Mutating a nanobody against a TetR-like C-terminal domain

The target was a tetracycline repressor-like C-terminal domain-containing protein from Streptomycetaceae, possibly just one domain of it: MADPDLRRPVEETFAWLTDRLTGLLAEGRANGELDTGLDPASTATALVAVLQGGYVLARAADSVEVYARAMNGALGLLTAHVR

The starting binder was a nanobody, numbered here sequentially rather than by an antibody scheme: QVQLQESGGGLVQAGGSLRLTCALSERIDNLFFAGWFRQPPGKEREFVASLNVRPDSTHYTDSVKGRFTISRDNAENTLYLQMNSLKTEDTAVYYCAASPGPFPRGADDFDYWGQGTQVTVSS

Predicted complex (target, then binder):
Amino acid sequence: MADPDLRRPVEETFAWLTDRLTGLLAEGRANGELDTGLDPASTATALVAVLQGGYVLARAADSVEVYARAMNGALGLLTAHVR
Amino acid sequence: QVQLQESGGGLVQAGGSLRLTCALSERIDNLFFAGWFRQPPGKEREFVASLNVRPDSTHYTDSVKGRFTISRDNAENTLYLQMNSLKTEDTAVYYCAASPGPFPRGADDFDYWGQGTQVTVSS
């Protein structure tokens, strides 16, 4: 059951991570390191989703390797946009 | 593995103050959340206060706002809970807890816990 007292703290973490990643991706696109077809906000949101999903899966499997595999997969997908 | 150890609990009169300390075996900056929960007699464990590491911010359950202050000392890997204007309703075992994950939904999503320290507030 979700604890209402954690809703706002969690929303702040989500916003911080998403904004930080969006900024980094936008900078990479502006610098020519990432192609112009990449949408920074959408990609950042997807990466945050993988961070949470990877953590959930790692806890279910009691395995840090599952988390690492999820993050490596996400980085692999992002690599398609690296120039 | 993060190990947590609480100290500073005890017996205090209503209106008094107490400061809880939590020693962590890991840098707080390696976590997303650190905080305090409490378990009143015969009740489920409930949220008290948390410290977000990113962004650096604090949050409190309504019943303790204005009376309790969570803080940290990064050099000592220590989390604090300053409890002022204590009430008999604050009587509980207080637990320090930490989450390496970014989106805990409740106590069950905090991976690391201390053993707890008893706080008893007498009238």

The site was mostly helical, covering the target's N-terminal stretch through L17 and a second stretch from V48 to R59. The binder's CDR1 lay against target residues from P9 to L17, CDR2 faced R8, P9, E12, T13 and W16, and CDR3 spanned both stretches. Framework residues F47 and T61 met the target's D5.

All structures and binding effects here were predicted from modelled interfaces, and none was measured. A script chose the mutations, all in the binder, and each candidate was built from and compared with the best design so far, which I'll call the reference.

Let's talk about H59F/F103M/G106E/F110V. It hurt predicted binding badly. The candidate could not be placed reliably on the target, so no single mutation can be blamed. It removed H59's ability to hydrogen-bond to the target's E12, and replaced the rings of F110, which had touched target L6, and F103, which had nestled among target V10, T13, F14, L17, V48 and Q52.

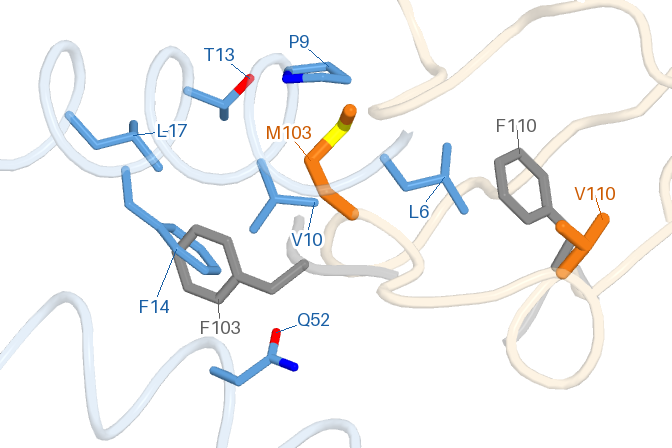
F103M and F110V near target L6, V10, F14 and Q52, with old side chains gray, new ones orange and target residues blue. Here and below, any dashes link polar atoms that lie close in one sampled model; the text counts only contacts that most of the models share.

Following F33Y/S50N/P55V/G106N, the modelled complex was far less stable. Again no trustworthy arrangement emerged. F33 had rested on the target's P9, V10 and T13, and P55 on its E12 and W16. An added hydroxyl or the loss of proline's rigidity may have disturbed that fit.

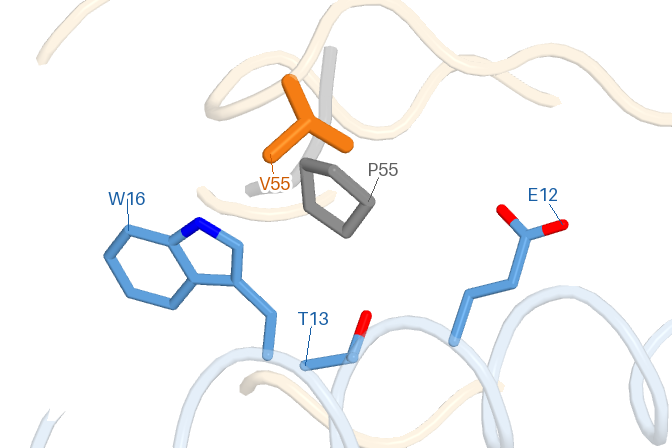
P55V laid onto the reference pose, beside target E12, T13 and W16.

Variant F103L behaved as a weaker binder in the prediction. Leucine kept the target's V10, F14 and Q52 and added a backbone hydrogen bond to Q52, but no longer reached T13, L17 or V48. Binder D109 also lost its backbone bond to target Y55. The smaller side chain probably underfilled this largely hydrophobic patch.

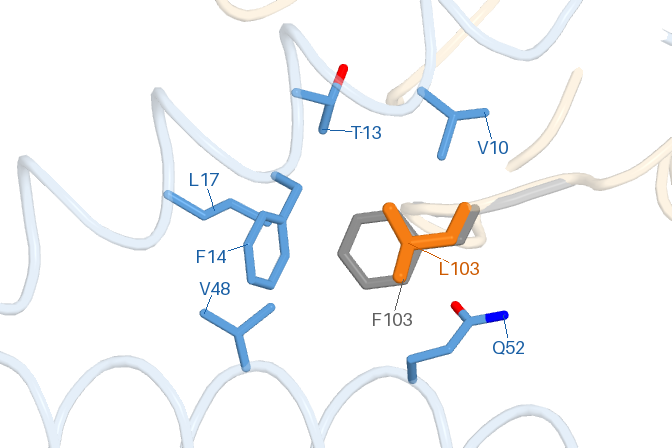
F103L among target V10, T13, F14, L17, V48 and Q52.

Per the model, S99T probably enhanced recognition of the target. Serine had only grazed the target's Y55, whereas threonine hydrogen-bonded to it, and binder P102 now leaned on it too, although D109 lost its backbone bond there. Threonine's branching may have held the hydroxyl in a better orientation. This became the reference.

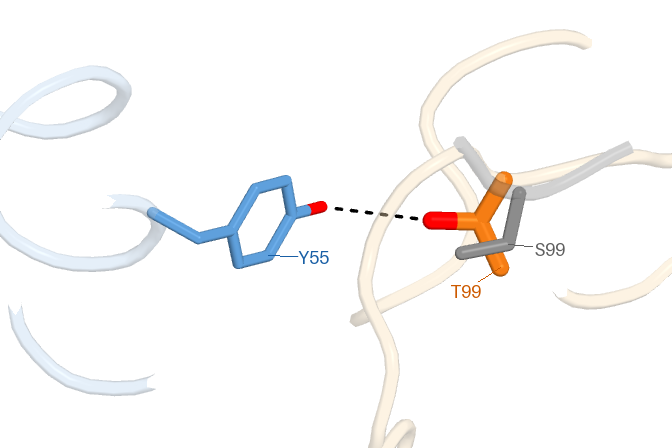
S99T beside target Y55.

Next, let's talk about R54Y/P55L/R105M/G106E. It hurt predicted binding. Y54 lost arginine's contacts with target T13 and W16, while L55 kept proline's. M105 traded target A2 and a backbone pairing with D3 for R7 and V10, and E106 only brushed L6. Binder H59 gained target D5, but F33 left V10 and T13, and N52 lost its bond to P9's backbone, suggesting a shifted interface.

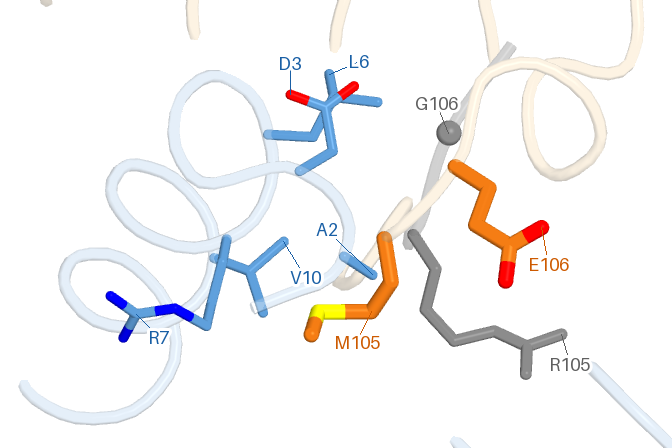
R105M and G106E near target A2, D3, L6, R7 and V10.

Following N52E, the complex was predicted to be far less stable. Asparagine had hydrogen-bonded to the target's T13 and the backbone of P9. Glutamate still touched P9 but made neither bond, and it brought a negative charge close to target E12. A charged carboxylate cannot donate a hydrogen bond as an amide can, so lost bonds and repulsion probably both contributed.

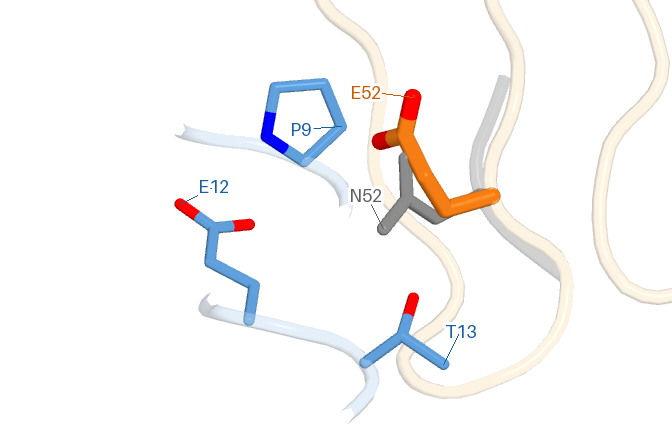
N52E beside target P9, E12 and T13.

Variant F32R/R54S/P55W/F103H behaved as a severely compromised binder in the model. Its position on the target was uncertain. F32 and F103 had both covered target T13 and L17, and charged or polar replacements probably suited that surface poorly, though the CDR2 changes could also have mattered.

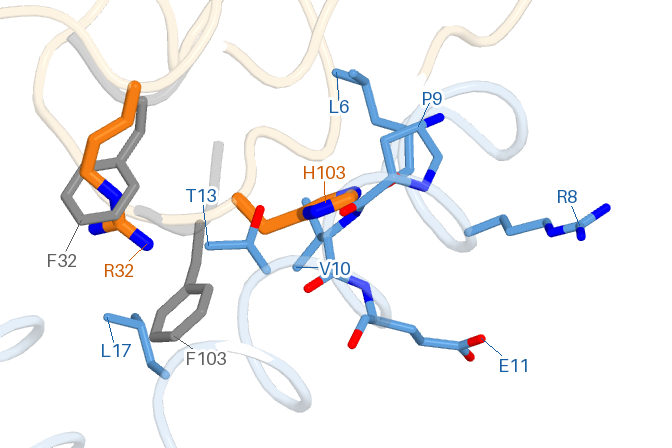
F103H and F32R laid onto the reference pose, near target P9, V10, T13 and L17.

Per the model, R54G/G101L/F103L/R105I probably improved recognition. L101 rested on the target's Q52 and Y55, where glycine had offered almost nothing, and binder P100 joined it on Y55. L103 lacked phenylalanine's reach to target L17 and V48, but this time kept T13, again bonding to Q52 through its backbone. I105 preserved the backbone pairing with target D3. G54 gave up most of arginine's contacts, and T99 lost its bond to Y55.

Since F103L alone had been unfavorable, the other mutations apparently offset it or changed its surroundings. All four were carried into the new reference.

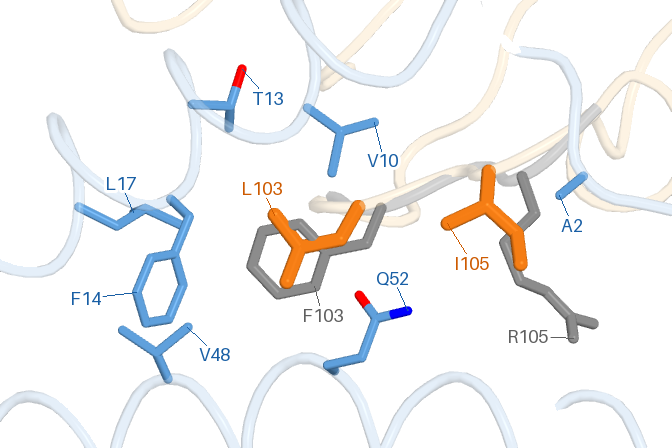
F103L and R105I near target A2, V10, T13, F14 and Q52.

Now let's talk about L31F. It left predicted binding about the same. Neither residue made lasting contact with the target. Elsewhere, binder N52 gained a hydrogen bond to target E12 and F110 slipped off target L6. The reference was unchanged.

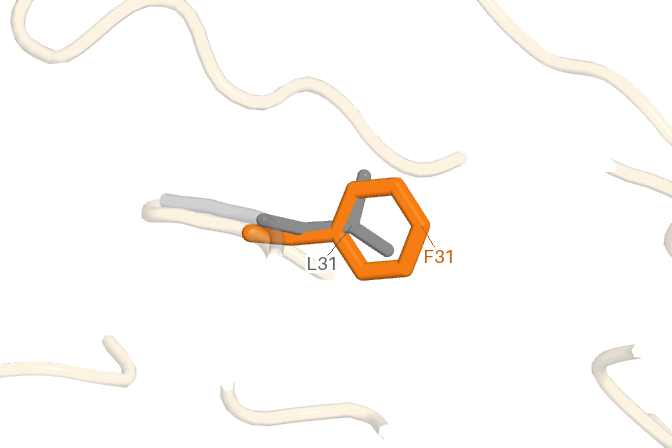
L31F, with no target residue close enough to be drawn.

Following D29S/L31F/I105F/G106A, the modelled complex was more stable. F105 retained the target's A2 and the backbone pairing with D3, and also reached V10. Binder positions 29 and 31 stayed off the target, A106 skimmed it much as glycine had, and D109 lost a salt bridge to target R59. The extra hydrophobic coverage by F105 is a plausible explanation, but it was not tested alone. This candidate became the reference.

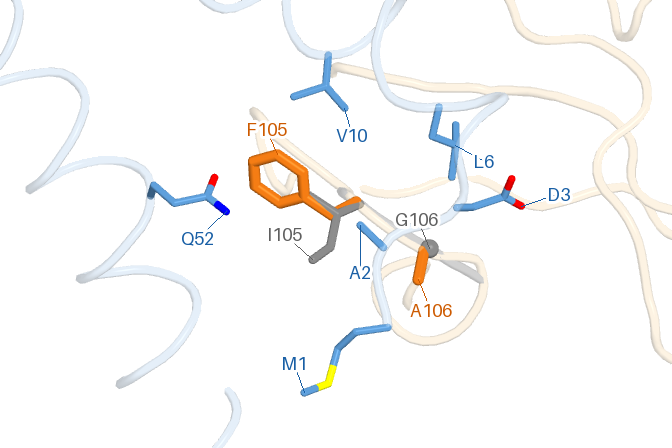
I105F and G106A near target M1, A2, D3, L6 and V10.

Variant F32H/P100L/L103H/F105H behaved as a much poorer binder in the prediction. It found no dependable docking position. Histidines replaced hydrophobic residues that had covered the target's L17, L51, V10 and F14, which may have made the surface too polar. The proline against target Y55 was gone as well.

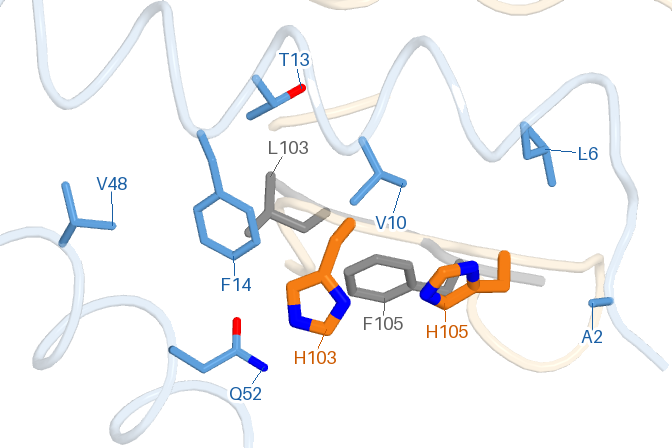
L103H and F105H near target A2, V10, T13, F14 and Q52.

Per the model, N52D/P55V/H59L/Y112F probably impaired recognition severely. With no reliable complex to inspect, the old contacts were the only clue. Aspartate, like glutamate earlier, would put an acid near the target's E12, and leucine could not replace H59's hydrogen bond to that residue.

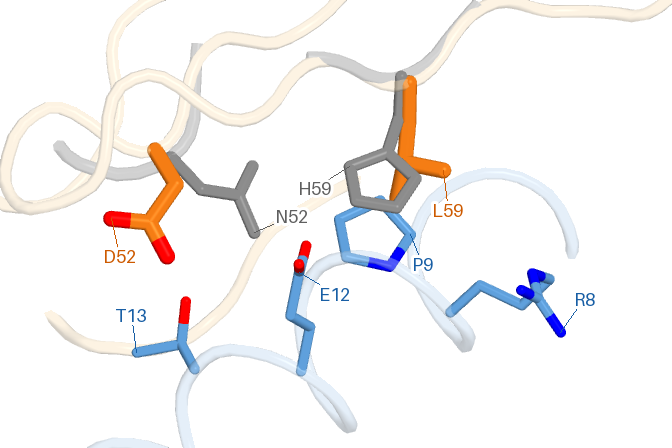
H59L and N52D laid onto the reference pose, near target R8, P9, E12 and T13.

Let's turn to G54F/P55D/L101I/P102L. It greatly hurt predicted binding, leaving the binding geometry unresolved. P55 had lain against the target's E12 and W16, an unpromising place for another acid. L101 and P102 had together covered target L51, Q52 and Y55, so reshaping that part of CDR3 may also have been costly.

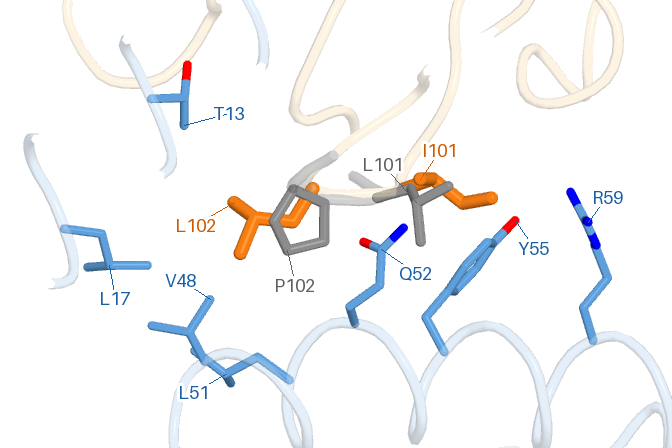
P102L and L101I near target L51, Q52 and Y55.

Following G54N/S57T/P104R/D109S, the computed complex was far less stable. No convincing placement was found. S57 had hydrogen-bonded to the target's E12 and D109's backbone to target R59, while G54 and P104 had made little contact. Those contacts did not reveal the cause, though replacing glycine and proline can alter loop shape.

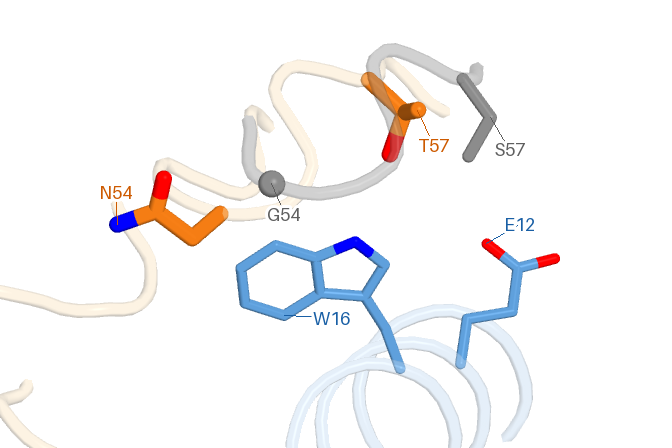
G54N and S57T near target E12 and W16.

Variant L101T behaved as a weaker binder in the model. Threonine gained a hydrogen bond to the target's R59 but gave up leucine's packing on Q52 and Y55. Although binder P102 picked up Y55, D111 lost it, and L103 lost target T13. Hydrophobic bulk here was apparently worth more than the new bond.

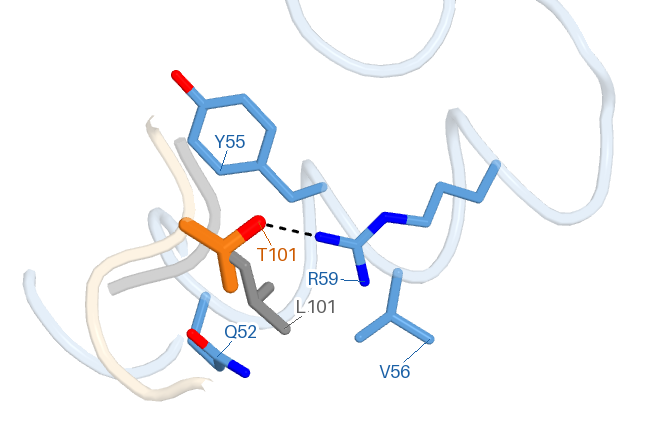
L101T near target Q52, Y55, V56 and R59.

Per the model, Y112F probably left recognition intact. Neither ring consistently touched the target, so the hydroxyl seemed dispensable. The mutation was not carried forward.

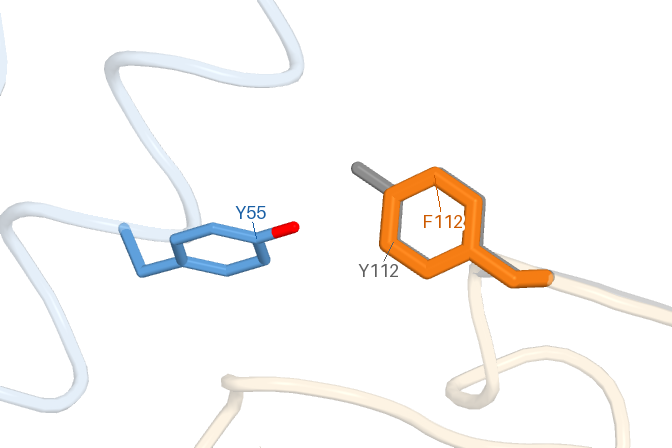
Y112F with target Y55.

Let's talk about L103V. It hurt predicted binding badly. Valine kept the target's V10 and Q52, including the backbone bond, but fell short of T13 and F14. Binder F105 also lost target V10, and D109 lost its backbone bond to R59. As with F103L alone, a shorter side chain seemed to leave the patch underfilled.

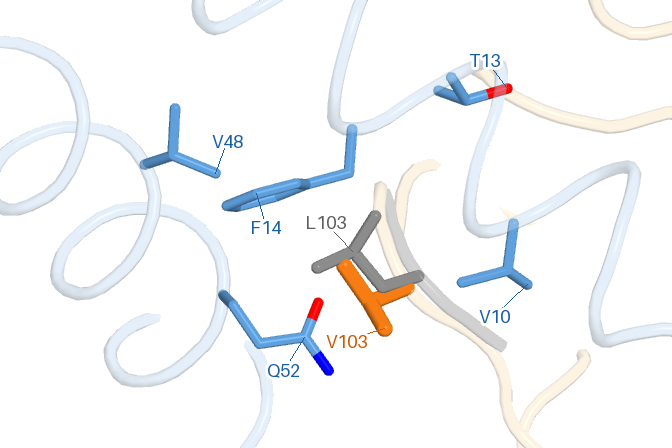
L103V among target V10, T13, F14, V48 and Q52.

The best design overall carried D29S/L31F/R54G/S99T/G101L/F103L/R105F/G106A. It was predicted to bind far better than the start, with a confidently modelled interface: QVQLQESGGGLVQAGGSLRLTCALSERISNFFFAGWFRQPPGKEREFVASLNVGPDSTHYTDSVKGRFTISRDNAENTLYLQMNSLKTEDTAVYYCAATPLPLPFAADDFDYWGQGTQVTVSS

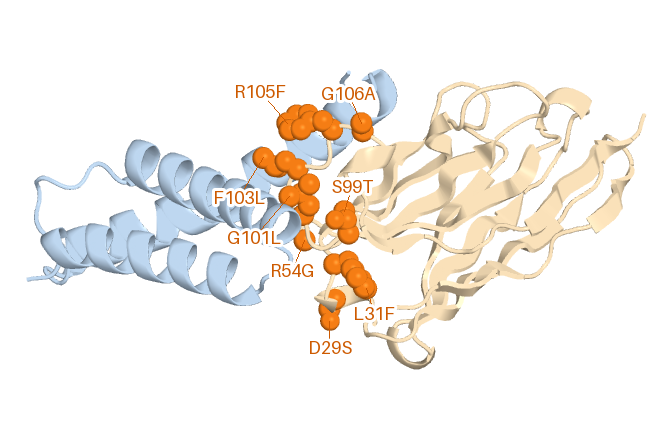
The final complex, with the target pale blue, the binder pale orange and side chains that differ from the start as orange spheres.

For this target, the predictions favor broad hydrophobic coverage from CDR3. Binder position 103 needs at least leucine's reach toward target V10, T13 and F14, and 101 prefers leucine to threonine against Q52 and Y55. Threonine beat serine at 99, though its hydrogen bond did not persist. The best design also had phenylalanine at 105 over target V10, with its backbone paired to D3, and kept F32 and F33 on the neighboring nonpolar surface, although these were never tested singly.

Around that core, the predictions favor a neutral hydrogen-bond donor at binder position 52, facing target P9 and T13. Binder S57 and H59 bonded to target E12 in the best design, and D111 paired with target R59. Positions 31 and 112 tolerated phenylalanine with little effect. The changes to avoid are acids near target E12, shrinking 103 on its own and, less certainly, polar replacements for the hydrophobic residues at 32, 103 and 105.